User: The target is a DUF1653 domain-containing protein: MSPTKFKPGDKVRCVGSRGYLFTTGKVYVVEKYIPETHHEHFTWPDYVSVVDDAGRRVECHASRFVRA

The starting nanobody, numbered sequentially along its chain, is: EVQLVESGGGLVQPGRSLTLSCAASGFTFFSSIMGWYRQAPGKQRELVALIDDLLTFYADSVKGRFTISRDNAKNSIYLQMNSLRPEDTALYYCAKLRLGYSSGSGSVSYYWGQGTQVTVSS

Modelled complex:
């Protein structure tokens, strides 16, 4: 069993653009997926890396996307 | 190149407050995971607080006394330290975290600033 929600190359649709140059409803391509990370006394949620509407590579919570 | 420059440390009496600042450059700031760590003499560096675009996290020893914040316009994070205690004495480091994933395992690596000294003493 794999805990990975997404993988590089997946097409995903933005469902939460607040604070980012994303367009809700637009499809993006996952460049990296980072599953939950256990660090000391906390677990950090999963992240994805995508290219935003300005052409910049950004990392954000994976929860901002669903599989397109 | 990632650069992190801390400021605001000093010598204060117990019960007083300080605000630490960290100015960042060389990376996309608003989407970054950043935080504060501290290291007292003879001890390991320990997490104080973390912040990203949605979440904050605090070590149990500082909850209710310390507040991390972010100002994207100034590419800066801050640590408001209230009700300071002698055990808060340490070199405080700004950090940028880089999350990685390889071979089915997540990992954390760090970029560190030079640190700013906080000394809480009568």
């Amino acid at each position: 069993m794999s805990p990975t929600k997404f993988k590089p190359g997946d097409k995903v649709r933005c469902v939460g653009s607040r604070g980012y140059l994303f367009t809700t409803g637009k499809v993006y391509v996952v460049e990296k997926y980072i599953p939950e990370t256990h660090h000391e006394h906390f677990t950090w949620p999963d992240y994805v890396s995508v290219v935003d509407d300005a052409g910049r590579r950004v990392e954000c919570h994976a929860s901002r996307f669903v599989r397109a | 190149e990632v650069q992190l420059v801390e400021s605001g440390g000093g010598l204060v009496q117990p019960g007083r407050s300080l605000t630490l600042s960290c100015a960042a450059s060389g990376f996309t700031f608003f989407s970054s995971i950043m935080g504060w760590y501290r290291q007292a003499p003879g001890k390991q560096r320990e997490l104080v607080a973390l912040i990203d675009d949605l979440l904050t996290f605090y070590a149990d020893s500082v909850k209710g006394r310390f507040t991390i914040s972010r100002d994207n316009a100034k590419n800066s994070i801050y640590l408001q330290m209230n009700s300071l205690r002698p055990e808060d004495t340490a070199l405080y480091y700004c950090a940028k975290l880089r999350l990685g994933y390889s071979s089915g395992s997540g990992s954390v690596s760090y970029y560190w600033g030079q640190g700013t000294q906080v000394t809480v003493s009568s």

Every structure and outcome discussed here is computed rather than measured.

What do the binder mutations Ser107Asn and Val108Thr do in CDR3?

Model: Ser107 grazes target Thr37, and Val108 rests against target His39. The predicted effect is neutral, so the starting design remains the template. The binder shifts, leaving Asn107 without a steady partner and Thr108 only brushing Thr37. Binder Tyr110 loses its hydrogen bond to His39, while binder Phe57 gains contact with target Trp44, perhaps in compensation.

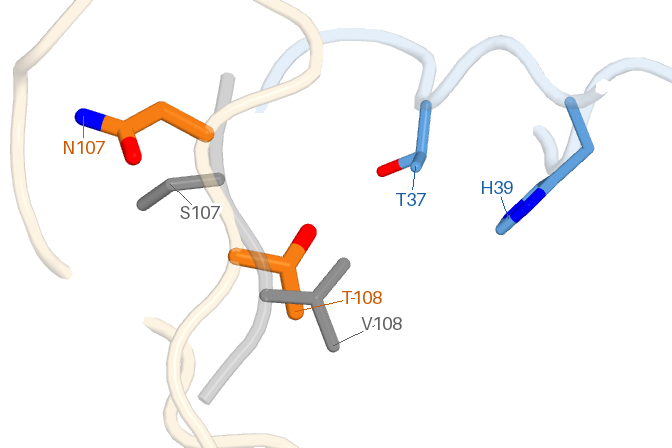
Val108Thr and Ser107Asn near target Thr37 and His39, with old side chains gray, new ones orange and target residues blue. Dashes in these pictures mark polar contacts in a single prediction; the discussion ignores those that don't recur across predictions.

User: What about Ser31Arg, Asp53Gly, Arg98Glu and Leu99Phe?

Model: Ser31 in CDR1 touches target Tyr20 and Val58, and Asp53 in CDR2 bonds to target Tyr20 and Arg64. In CDR3, Arg98 sits near the like-charged target Lys32, and Leu99 meets target Ile34, Trp44 and Tyr47. The calculation disfavors this variant. No reliable binding arrangement emerges, so contacts cannot single out a cause.

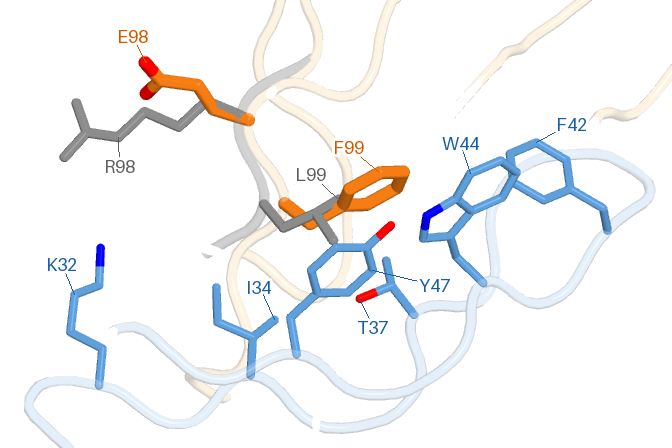
Leu99Phe and Arg98Glu, overlaid on the template's pose, near target Lys32, Trp44 and Tyr47.

User: How do Phe57Tyr, Gly100Ala, Tyr101Val and Ser107Arg fare?

Model: Phe57 in CDR2 lies against target Phe42, and Tyr101 in CDR3 against target Pro35. Gly100 and Ser107 skim target Ile34 and Thr37, respectively. The modelled interaction stays about the same. Val101 settles on Ile34, the other three keep their partners, and binder Tyr110 gains a hydrogen bond to target Glu40, suggesting these sites have some latitude.

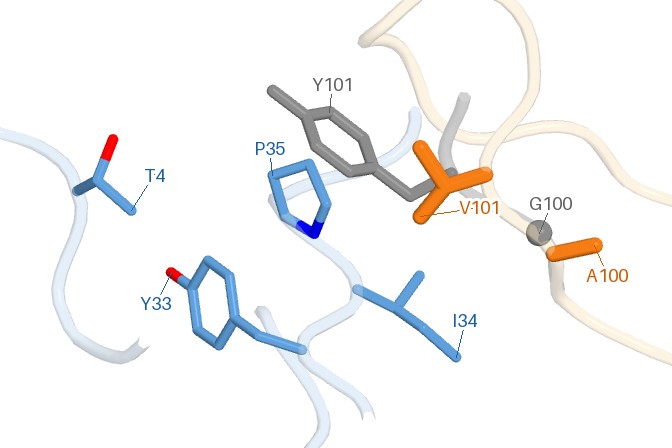
Tyr101Val and Gly100Ala beside target Ile34 and Pro35.

User: And Arg98Pro with Tyr101Trp?

Model: Arg98 is close to target Lys32, and Tyr101 leans on target Pro35. There is no clear predicted gain or loss. Pro98 has no steady partner, and the binder repositions, with Trp101 hydrogen-bonding to target His39 and touching target Phe42 and Trp44. Binder Val108 and Tyr110 lose His39, so the new contacts may merely replace old ones.

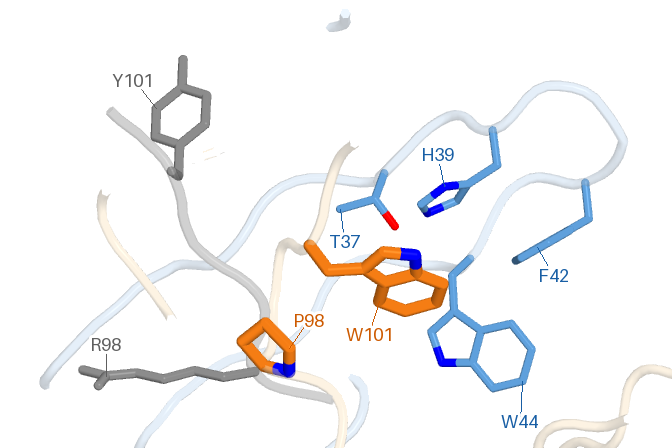
Tyr101Trp and Arg98Pro near target His39, Phe42 and Trp44, with the old binder overlaid on the new pose.

User: What happens with Leu55Met and Phe57Tyr in CDR2?

Model: Leu55 touches target Pro45 and His61, and Phe57 touches target Phe42. The calculation has no real preference. Met55 keeps only His61 and Tyr57 has no lasting contact, while binder Leu54 reaches target Arg64. The lost packing may contribute little.

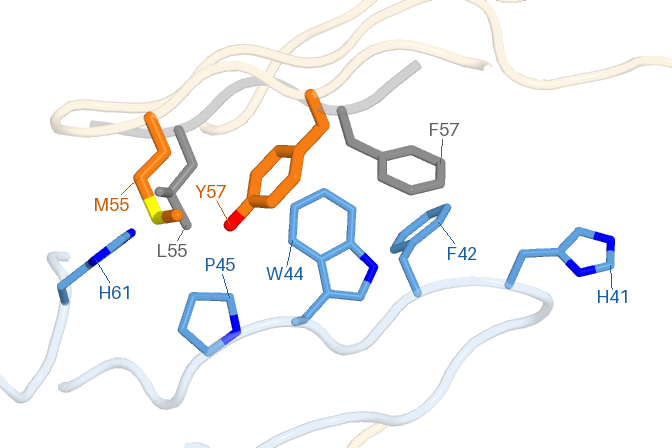
Leu55Met and Phe57Tyr with target Phe42, Pro45 and His61.

User: What about Asp52Met, Leu54Asn, Arg98Tyr and Leu99Trp?

Model: In CDR2, Asp52 hydrogen-bonds to target Tyr47 and His61, and Leu54 touches that histidine. Arg98 neighbors target Lys32, while Leu99 sits against target Ile34, Trp44 and Tyr47. These mutations are predicted to destabilize the complex. The binder cannot be placed confidently. Methionine cannot reproduce aspartate's hydrogen bonds, but any of the four changes could contribute.

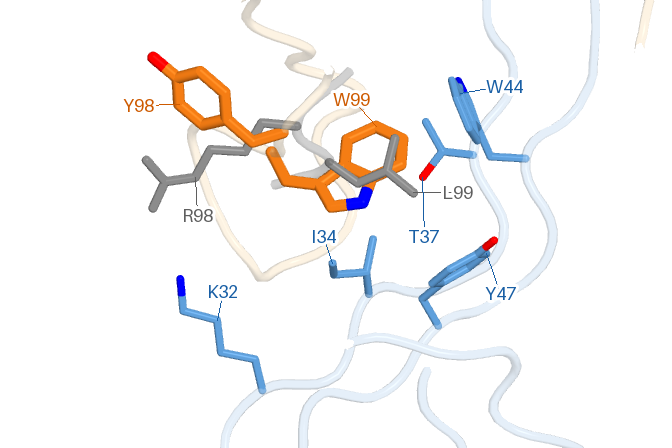
Leu99Trp and Arg98Tyr near target Lys32, Ile34, Trp44 and Tyr47.

User: What does Gly106Asn do?

Model: Gly106 in CDR3 has no steady contact with the target. The mutation brings a large predicted gain, and this variant becomes the template. Asn106 hydrogen-bonds to the backbone of target Pro35 and to target Thr37, against which it also rests. Binder Leu47 picks up target His41, and binder Leu55 and Phe57 reach target Trp44. The amide probably anchors the loop to polar groups that glycine, lacking a side chain, cannot reach. It may also make the loop less floppy.

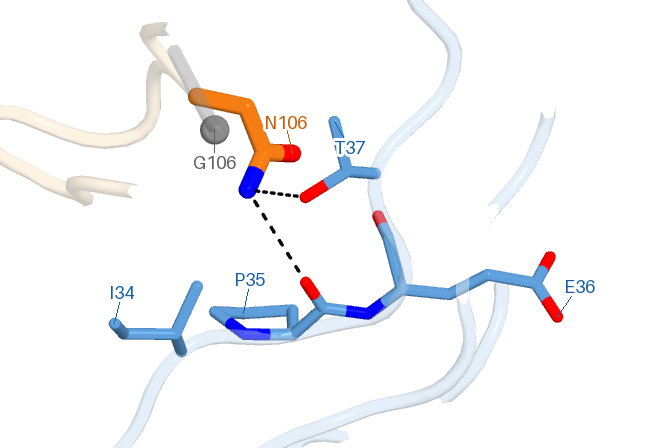
Gly106Asn beside target Pro35, Glu36 and Thr37.

User: How about Phe30Tyr, Leu50Glu, Asp52Asn and Tyr101Phe?

Model: Phe30 in CDR1 covers target Gly19, Tyr20 and Arg56, and Leu50 in CDR2 meets target Phe42 and Trp44. Asp52 hydrogen-bonds to target Trp44, Tyr47 and His61, while Tyr101 touches target Ile34 and Pro35. The predicted effect is strongly negative. With no dependable pose the cause is uncertain, though placing a charge against aromatic rings at 50 and removing one at 52 are both plausible costs.

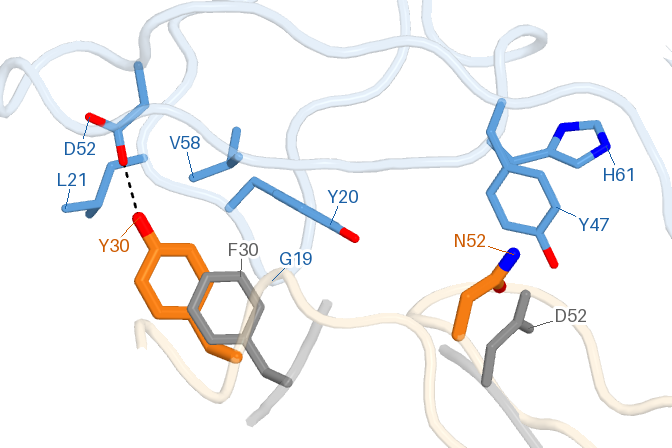
Binder Asp52Asn and Phe30Tyr near target Tyr20, Tyr47 and His61.

User: And Phe30Tyr, Phe57Tyr, Tyr101Trp and Val108Leu?

Model: Phe30 and Tyr101 have the partners just described. Phe57 touches target His41, Phe42 and Trp44, and Val108 touches target His39 and Phe42. The modelled interaction gets much weaker. Tyr30 hydrogen-bonds to the target's Asp52 and Arg56, Tyr57 loses His41, Trp101 keeps only target Pro35, and Leu108 trades Phe42 for target Thr37. Binder Asn106 loses its bond to the Pro35 backbone, so the combined bulk may unseat that anchor.

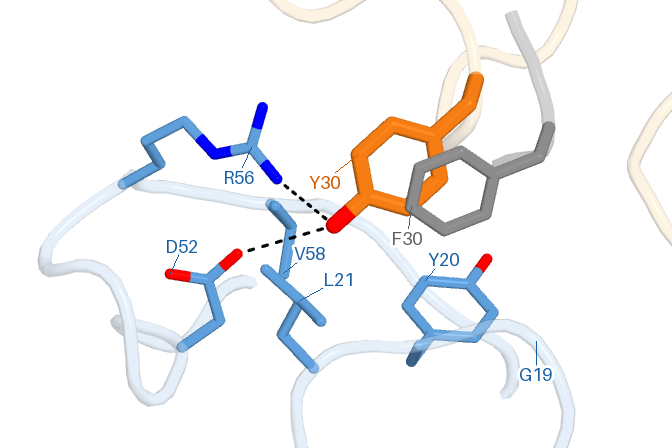
Phe30Tyr among target Tyr20, Asp52 and Arg56.

User: What does Asp53Thr do alone?

Model: Asp53 rests on target Tyr20 and forms a salt bridge with target Arg64. The result is a predicted loss. Thr53 hydrogen-bonds to Tyr20, but the salt bridge is gone, as is the bond from binder Asp52 to target Trp44. A neutral hydroxyl seems a poor substitute for a negative charge facing arginine.

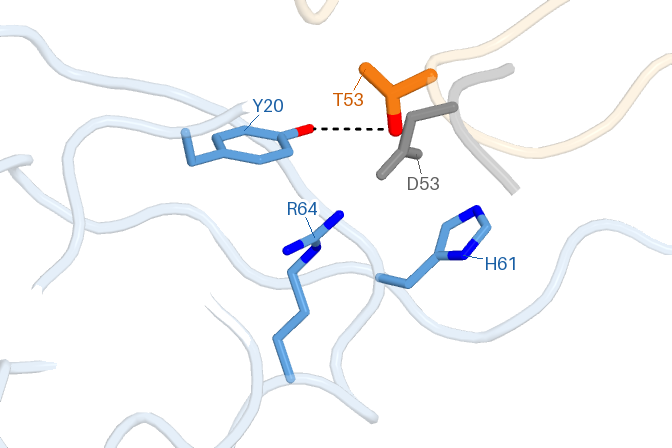
Asp53Thr with target Tyr20, His61 and Arg64.

User: What about Phe30Tyr, Ser31Gly, Phe57Tyr and Val108Ile?

Model: Phe30 lies on target Gly19, Tyr20 and Arg56, with Ser31 also on Tyr20. Phe57 contacts target His41, Phe42 and Trp44, and Val108 contacts target His39 and Phe42. This set is predicted to stabilize the complex, and all four mutations enter the template.

Tyr30 now hydrogen-bonds to the backbone of target Arg18, Gly31 makes only glancing contact, and Tyr57 keeps His41 and Phe42. Ile108 spans target Thr37, His39 and Trp44, and the binder's framework Tyr37 bonds to His39. Both new tyrosines also appear in a strongly disfavored variant, so context seems to matter. Glycine may let Tyr30 settle differently, or isoleucine may fit better than leucine, but no mutation is isolated.

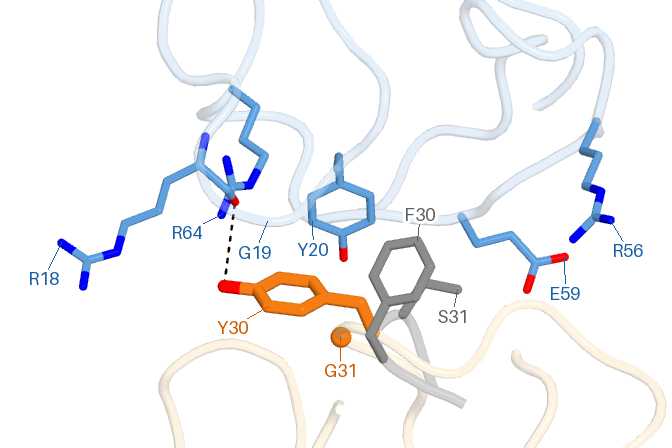
Phe30Tyr and Ser31Gly beside target Arg18, Gly19 and Tyr20.

User: How do Ile33Met and Leu99Trp fare?

Model: Ile33 in CDR1 and Leu99 share target Trp44 and Tyr47, and Leu99 also touches target Ile34 and Thr37. The pair is disfavored by the calculation. Both replacements keep those partners, and Trp99 adds target Glu59, but binder Tyr101 loses its packing on target Pro35 and binder Asn106 its bond there. Larger or longer side chains here may push the rest of CDR3 out of place.

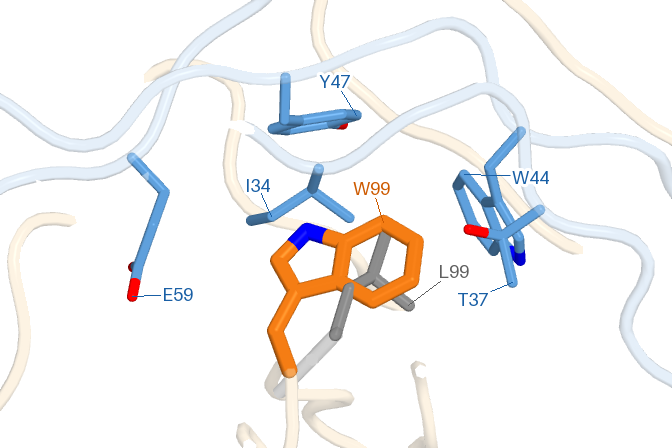
Leu99Trp among target Ile34, Trp44, Tyr47 and Glu59.

User: And Arg98Trp with Ser107Tyr?

Model: In this template Arg98 forms a salt bridge with target Glu59, while Ser107 has no steady partner. The predicted effect is positive, and both mutations are carried forward. Neither new ring makes lasting contact with the target. Binder Tyr101 gains target Thr4, and binder Leu99 loses target Ile34. These contacts do not explain the gain, though a change in loop shape is possible.

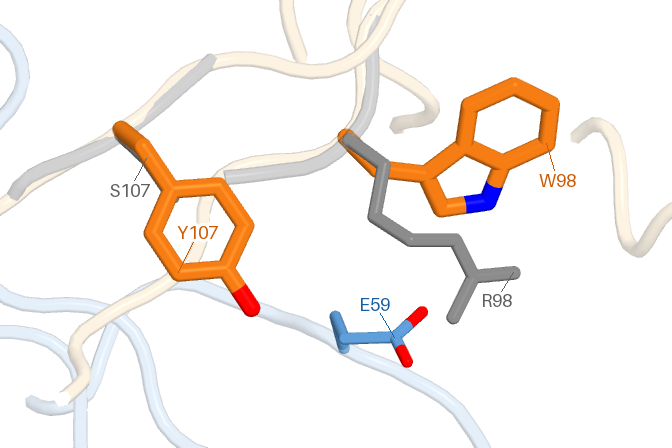
Arg98Trp and Ser107Tyr with target Glu59.

User: What does Leu99Gln do?

Model: Leu99 nestles against target Thr37, Trp44 and Tyr47. The predicted loss is large. Gln99 hydrogen-bonds to Thr37 and touches target Ile34 and Tyr47, but leaves Trp44. Binder Tyr30 and Tyr37 also lose their bonds to the target's Arg18 backbone and His39. This aromatic patch probably needs a nonpolar partner more than another hydrogen bond.

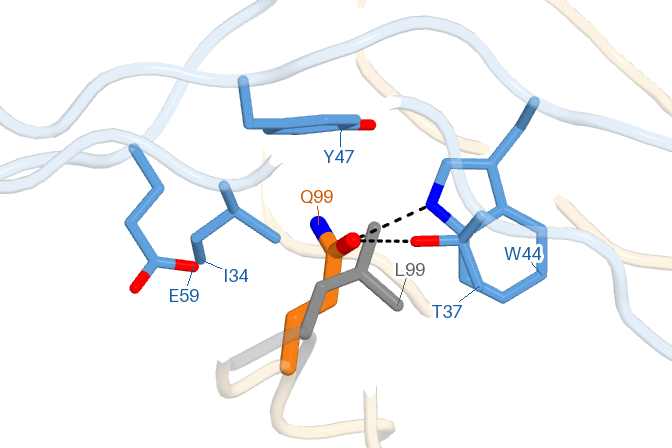
Leu99Gln near target Ile34, Thr37, Trp44 and Tyr47.

User: What about Asp52Glu?

Model: Binder Asp52 hydrogen-bonds to target Tyr47 and His61. The calculation strongly disfavors the mutation. Glu52 keeps both bonds and touches target Trp44, yet binder Leu50 loses target Phe42, binder Leu55 loses target Pro45, and binder Tyr30 loses its bond to the target's Arg18 backbone. Since the charge is unchanged, the extra methylene probably disturbs the surrounding fit.

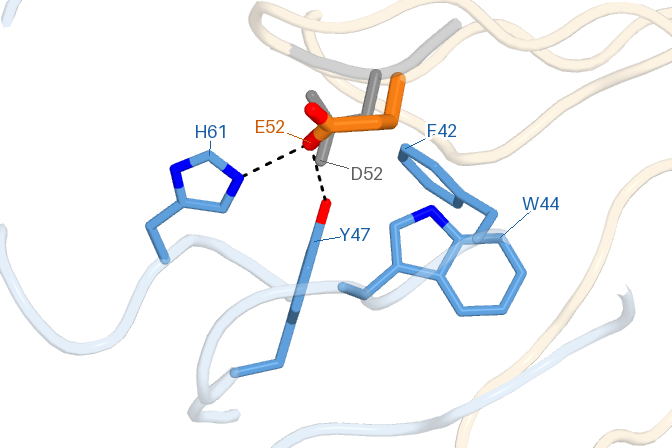
Asp52Glu with target Phe42, Trp44, Tyr47 and His61.

User: And the reversion Tyr57Phe?

Model: Tyr57 lies against target His41 and Phe42. The predicted effect is negligible, and the template keeps tyrosine. Phe57 makes the same contacts, suggesting that the ring does the work and the hydroxyl adds little.

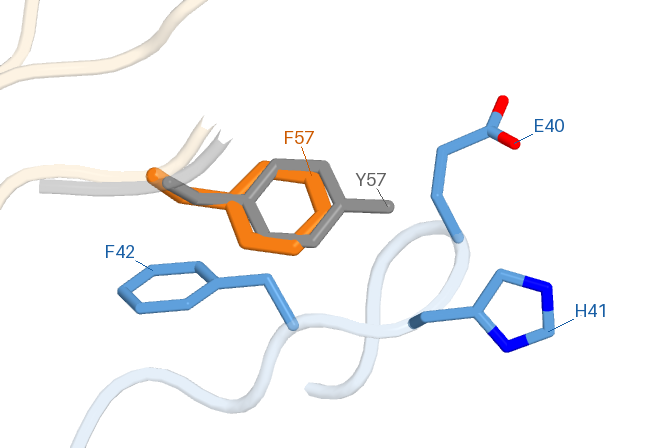
Tyr57Phe beside target Glu40, His41 and Phe42.

User: What happens with Ile33Leu and Tyr101Trp?

Model: Ile33 touches target Trp44 and Tyr47, while Tyr101 covers target Thr4, Ile34 and Pro35. The modelled interaction gets weaker. Leu33 loses Tyr47, Trp101 loses Thr4, and binder Tyr37 no longer bonds to target His39. Altered branching at 33 could be responsible, though this pair alone cannot separate the effects.

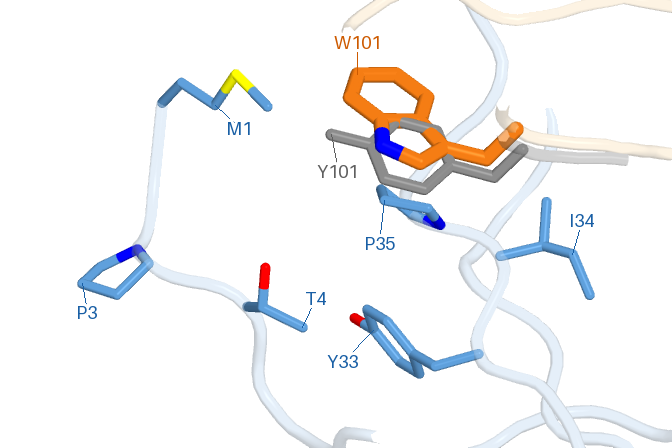
Tyr101Trp near target Thr4, Ile34 and Pro35.

User: What does Tyr101Trp do by itself?

Model: Tyr101 again starts on target Thr4, Ile34 and Pro35. Predicted stability is essentially unchanged, so the template stays. Trp101 keeps those partners and adds target Pro3, while binder Asn106 loses a bond to the backbone of target Glu36. This points to Ile33Leu, alone or in combination, as the likely cost in the previous variant.

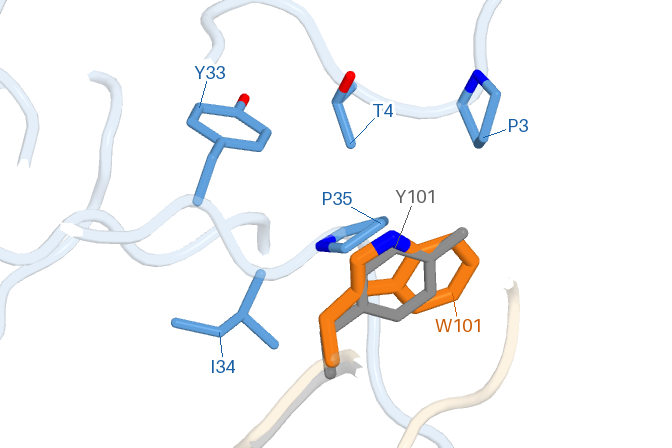
Tyr101Trp with target Pro3, Thr4, Ile34 and Pro35.

User: How about Asp52Thr and Leu99His?

Model: Binder Asp52 bonds to target Tyr47 and His61, and Leu99 rests on target Thr37, Trp44 and Tyr47. The pair is predicted to destabilize the complex severely. No trustworthy pose results, but losing the carboxylate and making position 99 more polar could both hurt, consistent with the other variants at these sites.

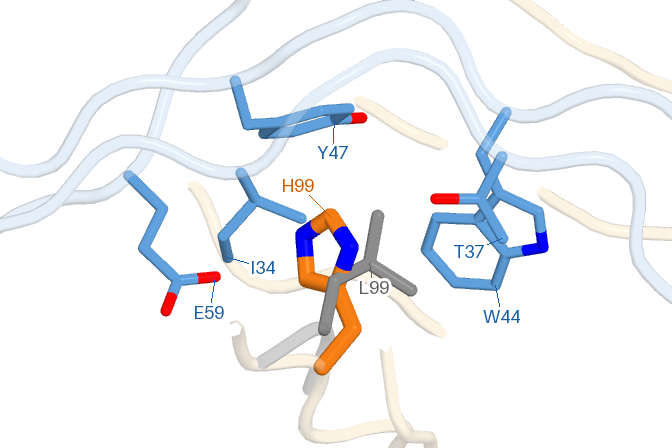
Leu99His among target Thr37, Trp44 and Tyr47.

User: Which design comes out best overall?

Model: It carries Phe30Tyr, Ser31Gly, Phe57Tyr, Arg98Trp, Gly106Asn, Ser107Tyr and Val108Ile, with a confidently modelled interface and a large predicted gain over the start. Its sequence is: EVQLVESGGGLVQPGRSLTLSCAASGFTFYGSIMGWYRQAPGKQRELVALIDDLLTYYADSVKGRFTISRDNAKNSIYLQMNSLRPEDTALYYCAKLWLGYSSGSNYISYYWGQGTQVTVSS

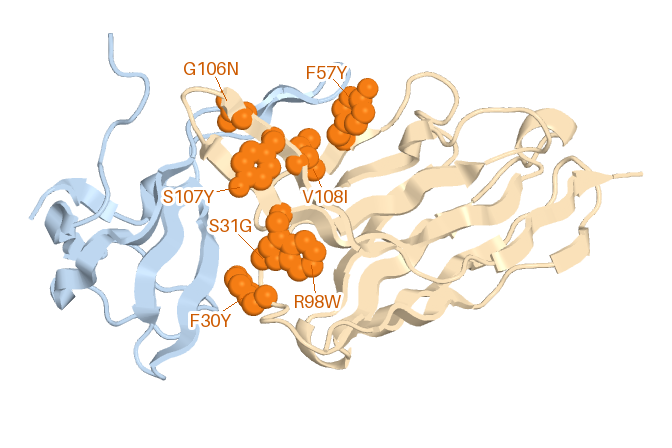
The whole final complex, with the target pale blue, the binder pale orange and side chains that differ from the start as orange spheres.

User: What does this target want from a binder?

Model: The predictions favor nonpolar side chains against target Phe42, Trp44 and Tyr47, supplied by binder Ile33, Leu50 and Leu99, together with well-placed polar anchors. Binder Asp52 offers a short acid to target Tyr47 and His61, and binder Asp53 a negative charge to target Arg18 and Arg64. Binder Asn106, the clearest single predicted gain, bonds to target Thr37 and the neighboring backbone.

On the binder, Tyr30, Gly31 and Ile108 are favored as part of a group, and Trp98 and Tyr107 as a pair without steady target contacts. Position 57 accepts phenylalanine or tyrosine, and 101 accepts tyrosine or tryptophan.

The calculations argue against lengthening binder Asp52, neutralizing Asp53 or making Leu99 polar and, less directly, against reshaping Ile33 or enlarging Leu99. They tend to favor a new contact only when the surrounding anchors and packing largely survive.